Target, a MafI family immunity protein from Bacteroidota: MNKLNDTLNRLIEISKVLGLNDIDLNSAREYVMHNEYGLSFDTLITQLYEYDIEINIEFYELLVQIGKVLNLDENSYSFMKELIRDGKTIPKTVKDELSIVITSLKK

Starting design, a 71-residue minibinder: VPVTPEEQAEIEAAVEEGAGGSTDMGLYLLAADIARTRIRAERPDLSDEHRAGLLAMLDRLLARKEAHVRQ

Predicted complex (target, then binder):
């Protein structure tokens, strides 16, 4: 159906696996339900940063792709680079899901 | 870093000023997000990149609130 809707719902589920709390996940879901994809994106990235939740380079690549679709200035999400670490805490299931979602966005 | 009790009190006061007396829950929720984002952006130890991201979010929140009010 709506590629952006699906992508943000998948980003929300990835964020859940990475450890984002349910209050913030539900807030992001609420924004998706009202077609506020930019605010859902904002909620996820600012709250992941607030709680210092590790991401990997592929997660950041997904943020870049979503940012391009939303026509956002890079400064809207470039602060998330600070969360890219050695990737030791990133489950393989997350890495696999990121590959699928990124590929989906390129088509 | 999660909001402190002092910051939470400031958020609650700002929500009351921005949406107090309203029965519109959408406006109330937007006011809360605006207040929280402003307070985070004012923290003294923010990197310039993090502040820029919060201000970009704040701009989008304010635009959404304005659109909501016009509905």
């Amino acid at each position: 159906m709506n590629k952006l809707n699906d992508t943000l719902n998948r980003l929300i589920e990835i964020s859940k696996v990475l450890g984002l709390n349910d209050i913030d996940l539900n807030s992001a879901r609420e924004y998706v339900m009202h077609n506020e994809y930019g605010l859902s994106f904002d909620t996820l990235i600012t709250q992941l940063y607030e709680y210092d939740i590790e991401i990997n380079i592929e997660f950041y690549e997904l943020l870049v792709q979503i940012g391009k679709v939303l026509n956002l200035d890079e400064n809207s999400y470039s602060f998330m680079k600070e969360l890219i670490r050695d990737g030791k805490t990133i489950p393989k299931t997350v890495k696999d899901e990121l590959s699928i979602v990124i590929t989906s966005l390129k088509k | 870093v999660p909001v402190t009790p002092e910051e939470q009190a400031e958020i609650e006061a700002a929500v009351e000023e921005g949406a107090g007396g309203s029965t519109d829950m959408g406006l109330y929720l937007l006011a809360a997000d605006i207040a929280r984002t402003r307070i985070r952006a004012e923290r003294p130890d923010l990197s310039d990149e993090h502040r820029a991201g919060l201000l970009a979010m704040l701009d989008r929140l304010l635009a959404r609130k304005e659109a909501h009010v016009r509905q």

The target site was largely helical, mixing acidic residues (E36, D42, E50, E82) with aromatic and aliphatic ones (Y31, L39, Y49, Y51, L72, F79). The binder met it with helices 2 and 3, the loop between them and its N-terminus. All structures and outcomes described here were computed; none was measured. Each variant was built on the best design so far, the template, and compared with it.

The variant P2→A/R43→A was strongly disfavored by the calculation. In the template, N-terminal P2 lay against target Y51, and R43, in the loop after helix 2, formed a salt bridge with target E50. Alanine offers neither the ring nor the charge, and the variant could not be placed reliably on the target.

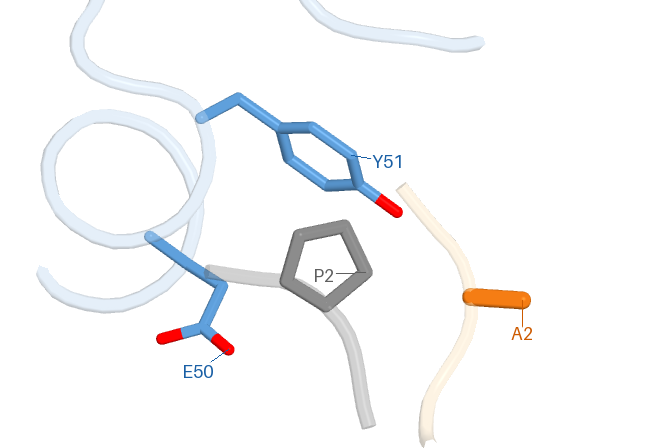
P2→A laid onto the template's pose near target E50 and Y51, with the old side chain gray, the new one orange and target residues blue. Only one of the repeated predictions is pictured each time, with dashes for its possible hydrogen bonds; the description keeps to bonds found in a majority of the models.

R43→L scored below the template. Leucine cannot replace the salt bridge to target E50, and no dependable binding geometry emerged, suggesting that nonpolar bulk was insufficient at this loop position.

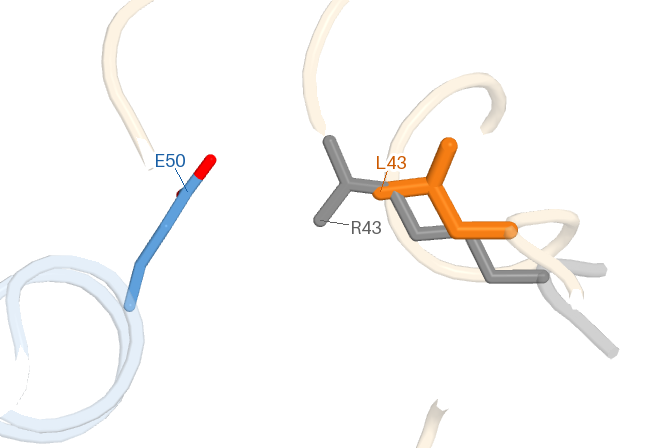
R43→L beside target E50.

R36→S/R43→N gave a large predicted loss. Binder R36, on helix 2, had only grazed target D24 and Q47, while R43 had paired with target E50. Removing two positive charges beside an acidic surface may explain why the complex became uncertain, although the share due to R36 was not isolated.

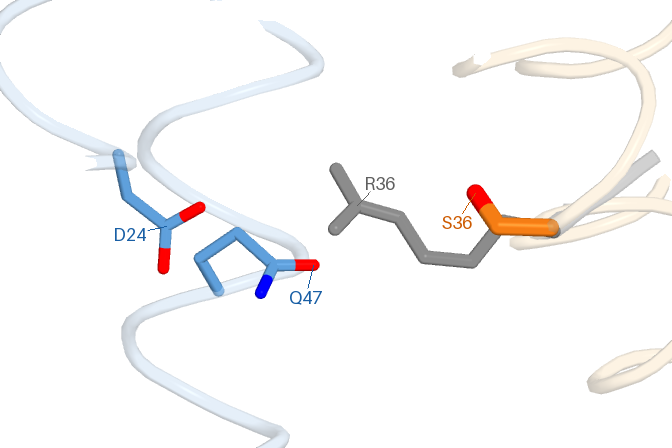
R36→S with target D24 and Q47.

V3→G/M57→L was expected to be a much weaker binder. V3, in the N-terminal loop, had made marginal contact with target E50, whereas M57 on helix 3 rested against target D42 and T46. Branched leucine might fit there less well than flexible methionine, but with two substitutions and no trustworthy pose, the cause remained open.

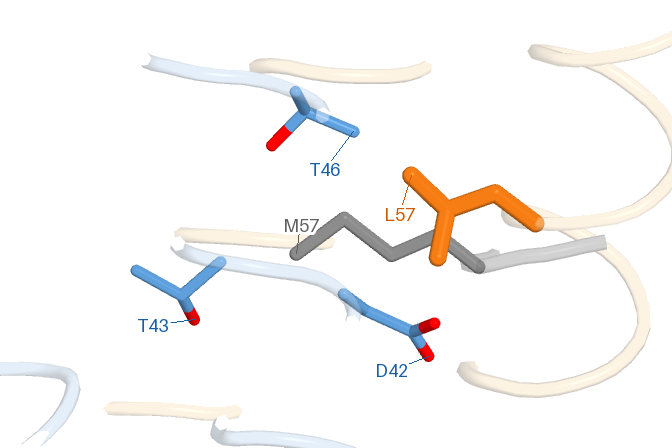
M57→L with target D42, T43 and T46.

R43→S was predicted to be severely damaging. Serine is short and uncharged, unable to reproduce the salt bridge with target E50, and the binding mode was unresolved. Together with the leucine variant, this suggested that the position needed arginine's reach and charge.

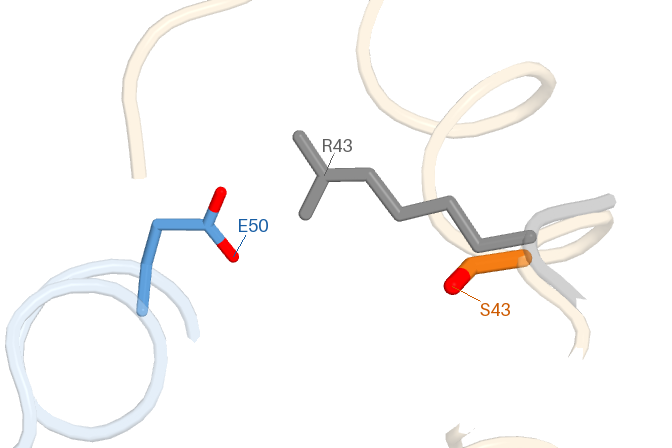
R43→S laid onto the template's pose, beside target E50.

P2→M/M57→E scored far below the template. It replaced the proline lying on target Y51 and put a carboxylate where binder M57 had met target D42. Repulsion between the acids was a plausible cause, though no reliable complex was obtained and the proline substitution may have contributed.

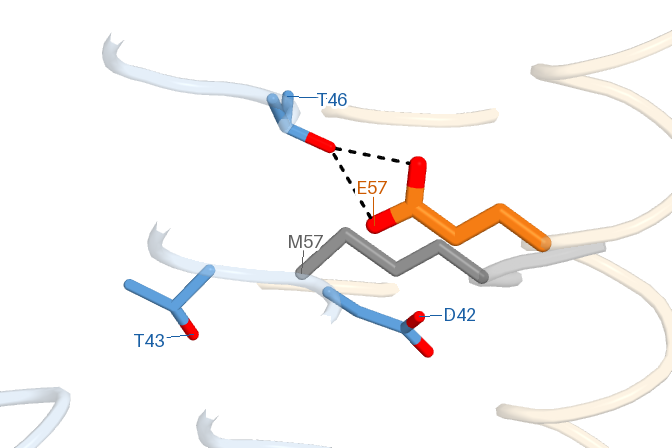
M57→E with target D42, T43 and T46.

H50→Y/M57→Q, both on helix 3, was predicted to be tolerated, scoring about level with the template. Binder Y50 kept the histidine's packing against target Y49 and F79, adding packing and a hydrogen bond with target E50. Binder Q57 hydrogen-bonded to target T46 and the backbone of D42, suggesting that a neutral, unbranched polar chain could fit here. Contacts from binder L54 to target T46 and binder A56 to target S76 disappeared, perhaps offsetting the new bonds. The pair was not carried forward.

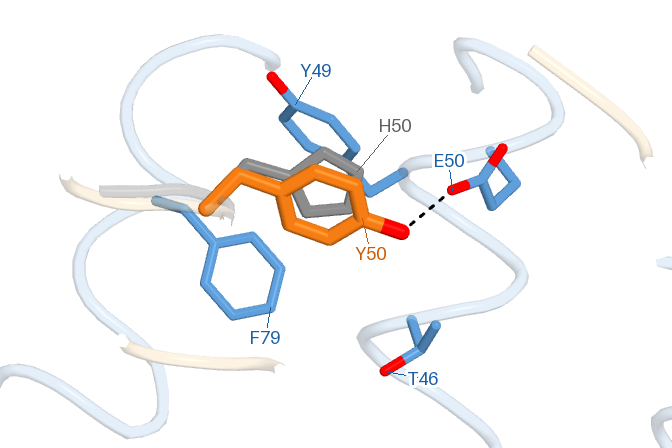
H50→Y among target T46, Y49, E50 and F79.

The calculation heavily disfavored P2→I/R64→N. R64 on helix 3 had lain across target E36 and L39, forming a salt bridge with the former, and binder P2 had touched target Y51. Asparagine lacks arginine's length and charge, but the variant had no well-defined pose and neither substitution could be blamed alone.

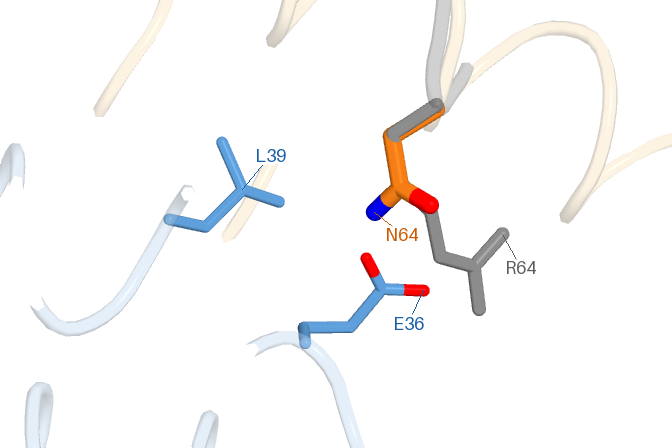
R64→N with target E36 and L39.

For M57→Y, the result was a predicted loss. The binder's placement became uncertain, possibly because a rigid aromatic ring was too bulky for the space methionine occupied against target D42 and T46.

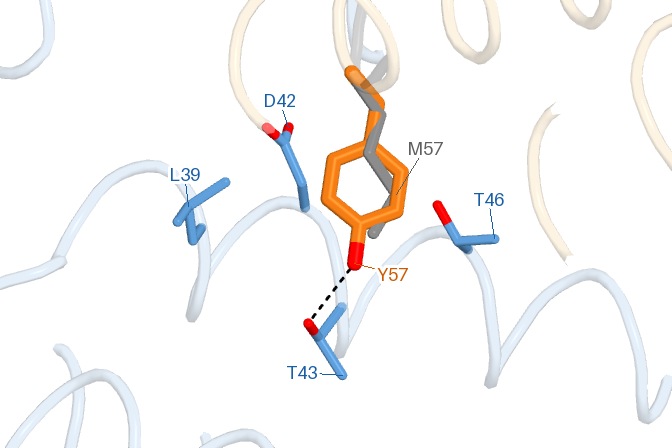
M57→Y among target L39, D42, T43 and T46.

R64→Y was expected to be a weaker binder than the template, which was still the starting design. Tyrosine preserved the packing against target E36 and L39 but gave up the salt bridge, and binder A56 lost contact with target S76. The arginine's charge therefore appeared to matter beyond the surface it covered.

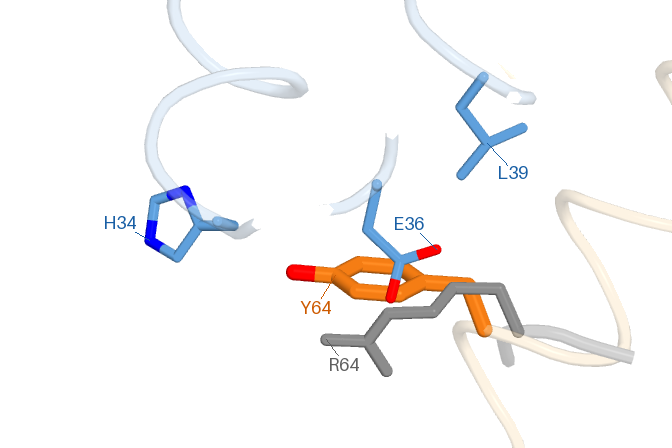
R64→Y with target H34, E36 and L39.

V1→G/R40→L was strongly favored by the calculation and became the template. R40 on helix 2 had formed a hydrogen bond with target Q47 and a salt bridge with target E50; leucine retained only the packing against E50. At the N-terminus, glycine still bonded to E50 through its backbone. Elsewhere, binder R36 gained a hydrogen bond to target Q47, and binder H50 gained one to target E50. The smaller leucine may have relieved crowding among the binder's arginines and let its neighbors engage, although the effects of the two substitutions were not separated.

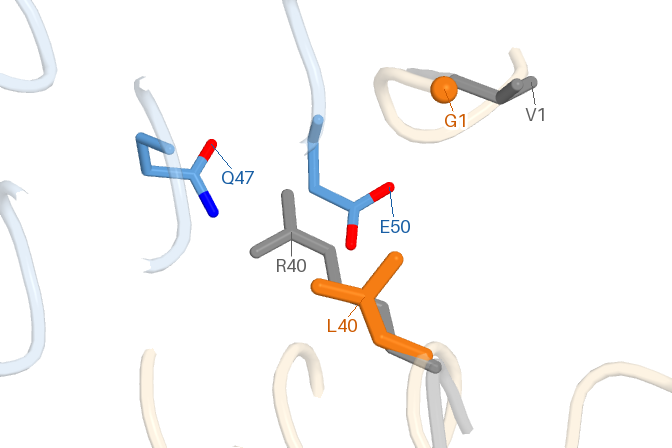
V1→G/R40→L with target Q47 and E50.

M25→P scored above this template and was carried forward. Neither residue at this helix 2 position touched the target consistently, although binder R60, on helix 3, gained a hydrogen bond to target S76. Local contacts did not explain the result. Proline often suits the first turn of a helix and may have steadied the binder's fold.

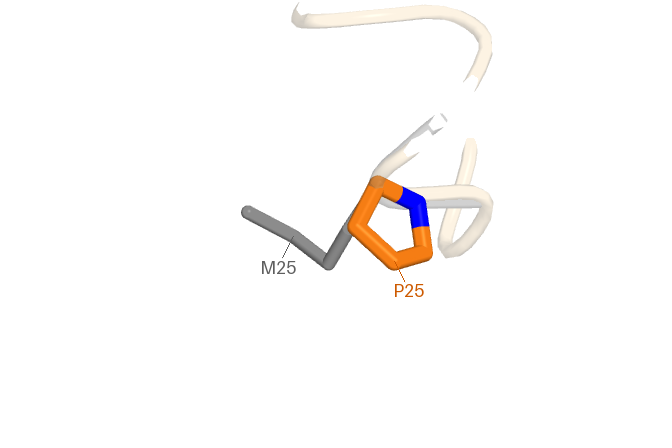
M25→P, with no target residue close enough to be drawn.

D33→Q/R60→D was predicted to be highly damaging. D33 on helix 2 had packed against and hydrogen-bonded to target Y31. Binder R60 had formed a salt bridge with target D42, leaned on L72 and bonded to S76. No convincing complex remained. An aspartate facing D42 would probably be repelled, while the cost of the glutamine could not be judged separately.

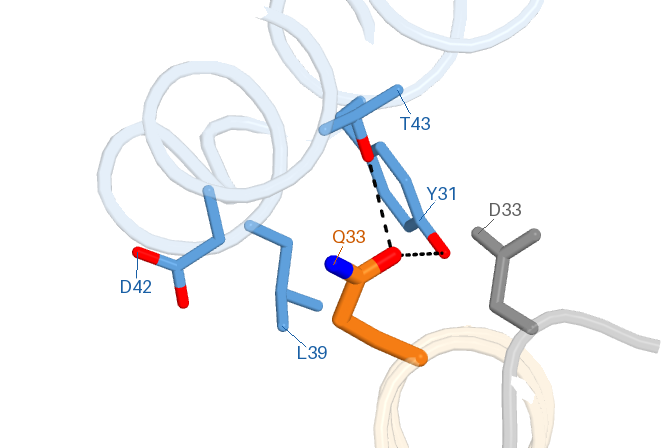
D33→Q with target Y31, L39, D42 and T43.

L29→S brought a large predicted loss. The helix 2 leucine had covered target E30 and Y31, whereas serine made no lasting contact. Binder D33 also lost its packing against target Y31, binder R36 its salt bridge with target D24, and binder E49 its contact with target F79; only a contact between binder R60 and target L39 was gained. Hydrophobic bulk here apparently helped to seat the wider interface.

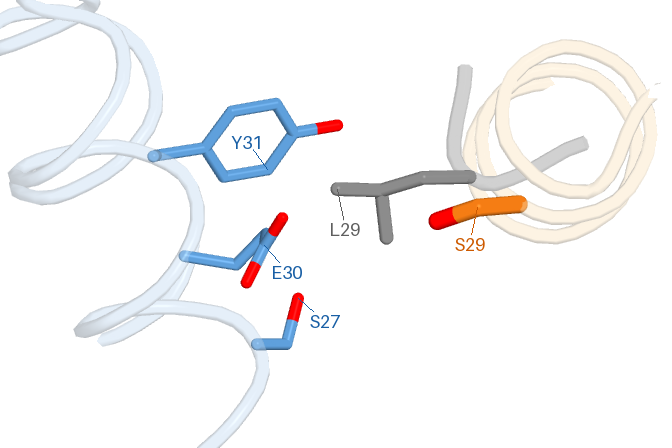
L29→S with target S27, E30 and Y31.

R60→I was expected to bind far more weakly. Isoleucine could supply neither the salt bridge to target D42 nor the hydrogen bond to target S76, and the variant's position on the target was uncertain. Losing this helix 3 arginine thus seemed costly even without a charge reversal.

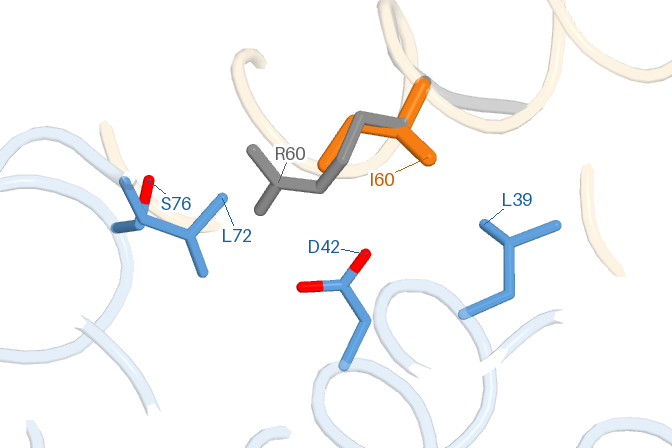
R60→I laid onto the template's pose, with target L39, D42, L72 and S76.

G26→F/A31→L, both on helix 2, gave a predicted gain and was retained. Where glycine had made no stable contact, binder F26 lay against target Y31 and H34, whose rings suit an aromatic partner. Binder position 31 had no persistent target contact as either alanine or leucine. The new ring packing was a plausible explanation, but an effect of leucine on the binder's own fold could not be excluded.

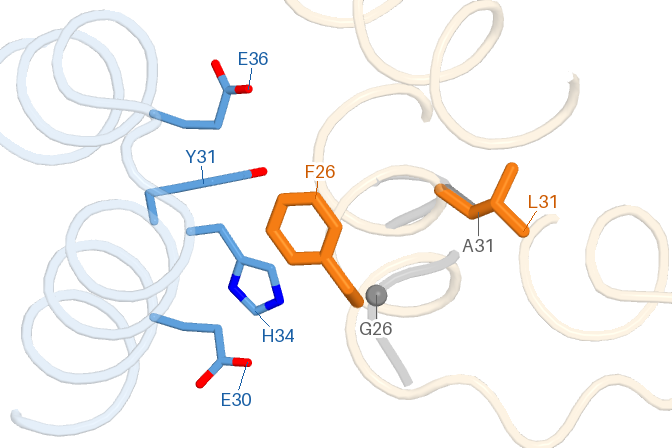
G26→F/A31→L with target E30, Y31, H34 and E36.

The best design overall carried V1→G/M25→P/G26→F/A31→L/R40→L and scored far above the start, with a confidently predicted interface.

Its sequence: GPVTPEEQAEIEAAVEEGAGGSTDPFLYLLLADIARTRILAERPDLSDEHRAGLLAMLDRLLARKEAHVRQ

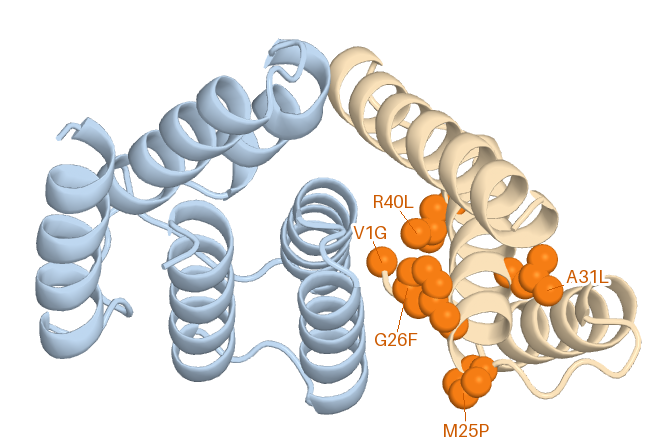
The whole final complex, with the target pale blue, the binder pale orange and side chains that differ from the start as orange spheres.

Taken together, the predictions favored long, positive side chains opposite the target's acids: binder R43 at target E50, R60 at D42 and R64 at E36. Binder R36 also paired with target D24, though it was never varied alone. Around target Y31, the favored design placed hydrophobic residues, L29 most clearly, alongside F26 and L30, with a hydrogen bond from D33. Binder position 57 appeared to need a flexible, uncharged side chain against target D42 and T46, either methionine or, when accompanied by binder Y50, glutamine. A ring at binder position 50 covered target Y49 and F79, and proline was favored away from the interface at binder position 25.

The calculations argued against replacing binder R43, R60 or R64, placing a small polar residue at 29 or a bulky ring at 57, and, less certainly, setting an acid opposite target D42. Not every salt bridge was needed: leucine at binder position 40, together with glycine at 1, was strongly favored over a design with a second arginine on target E50.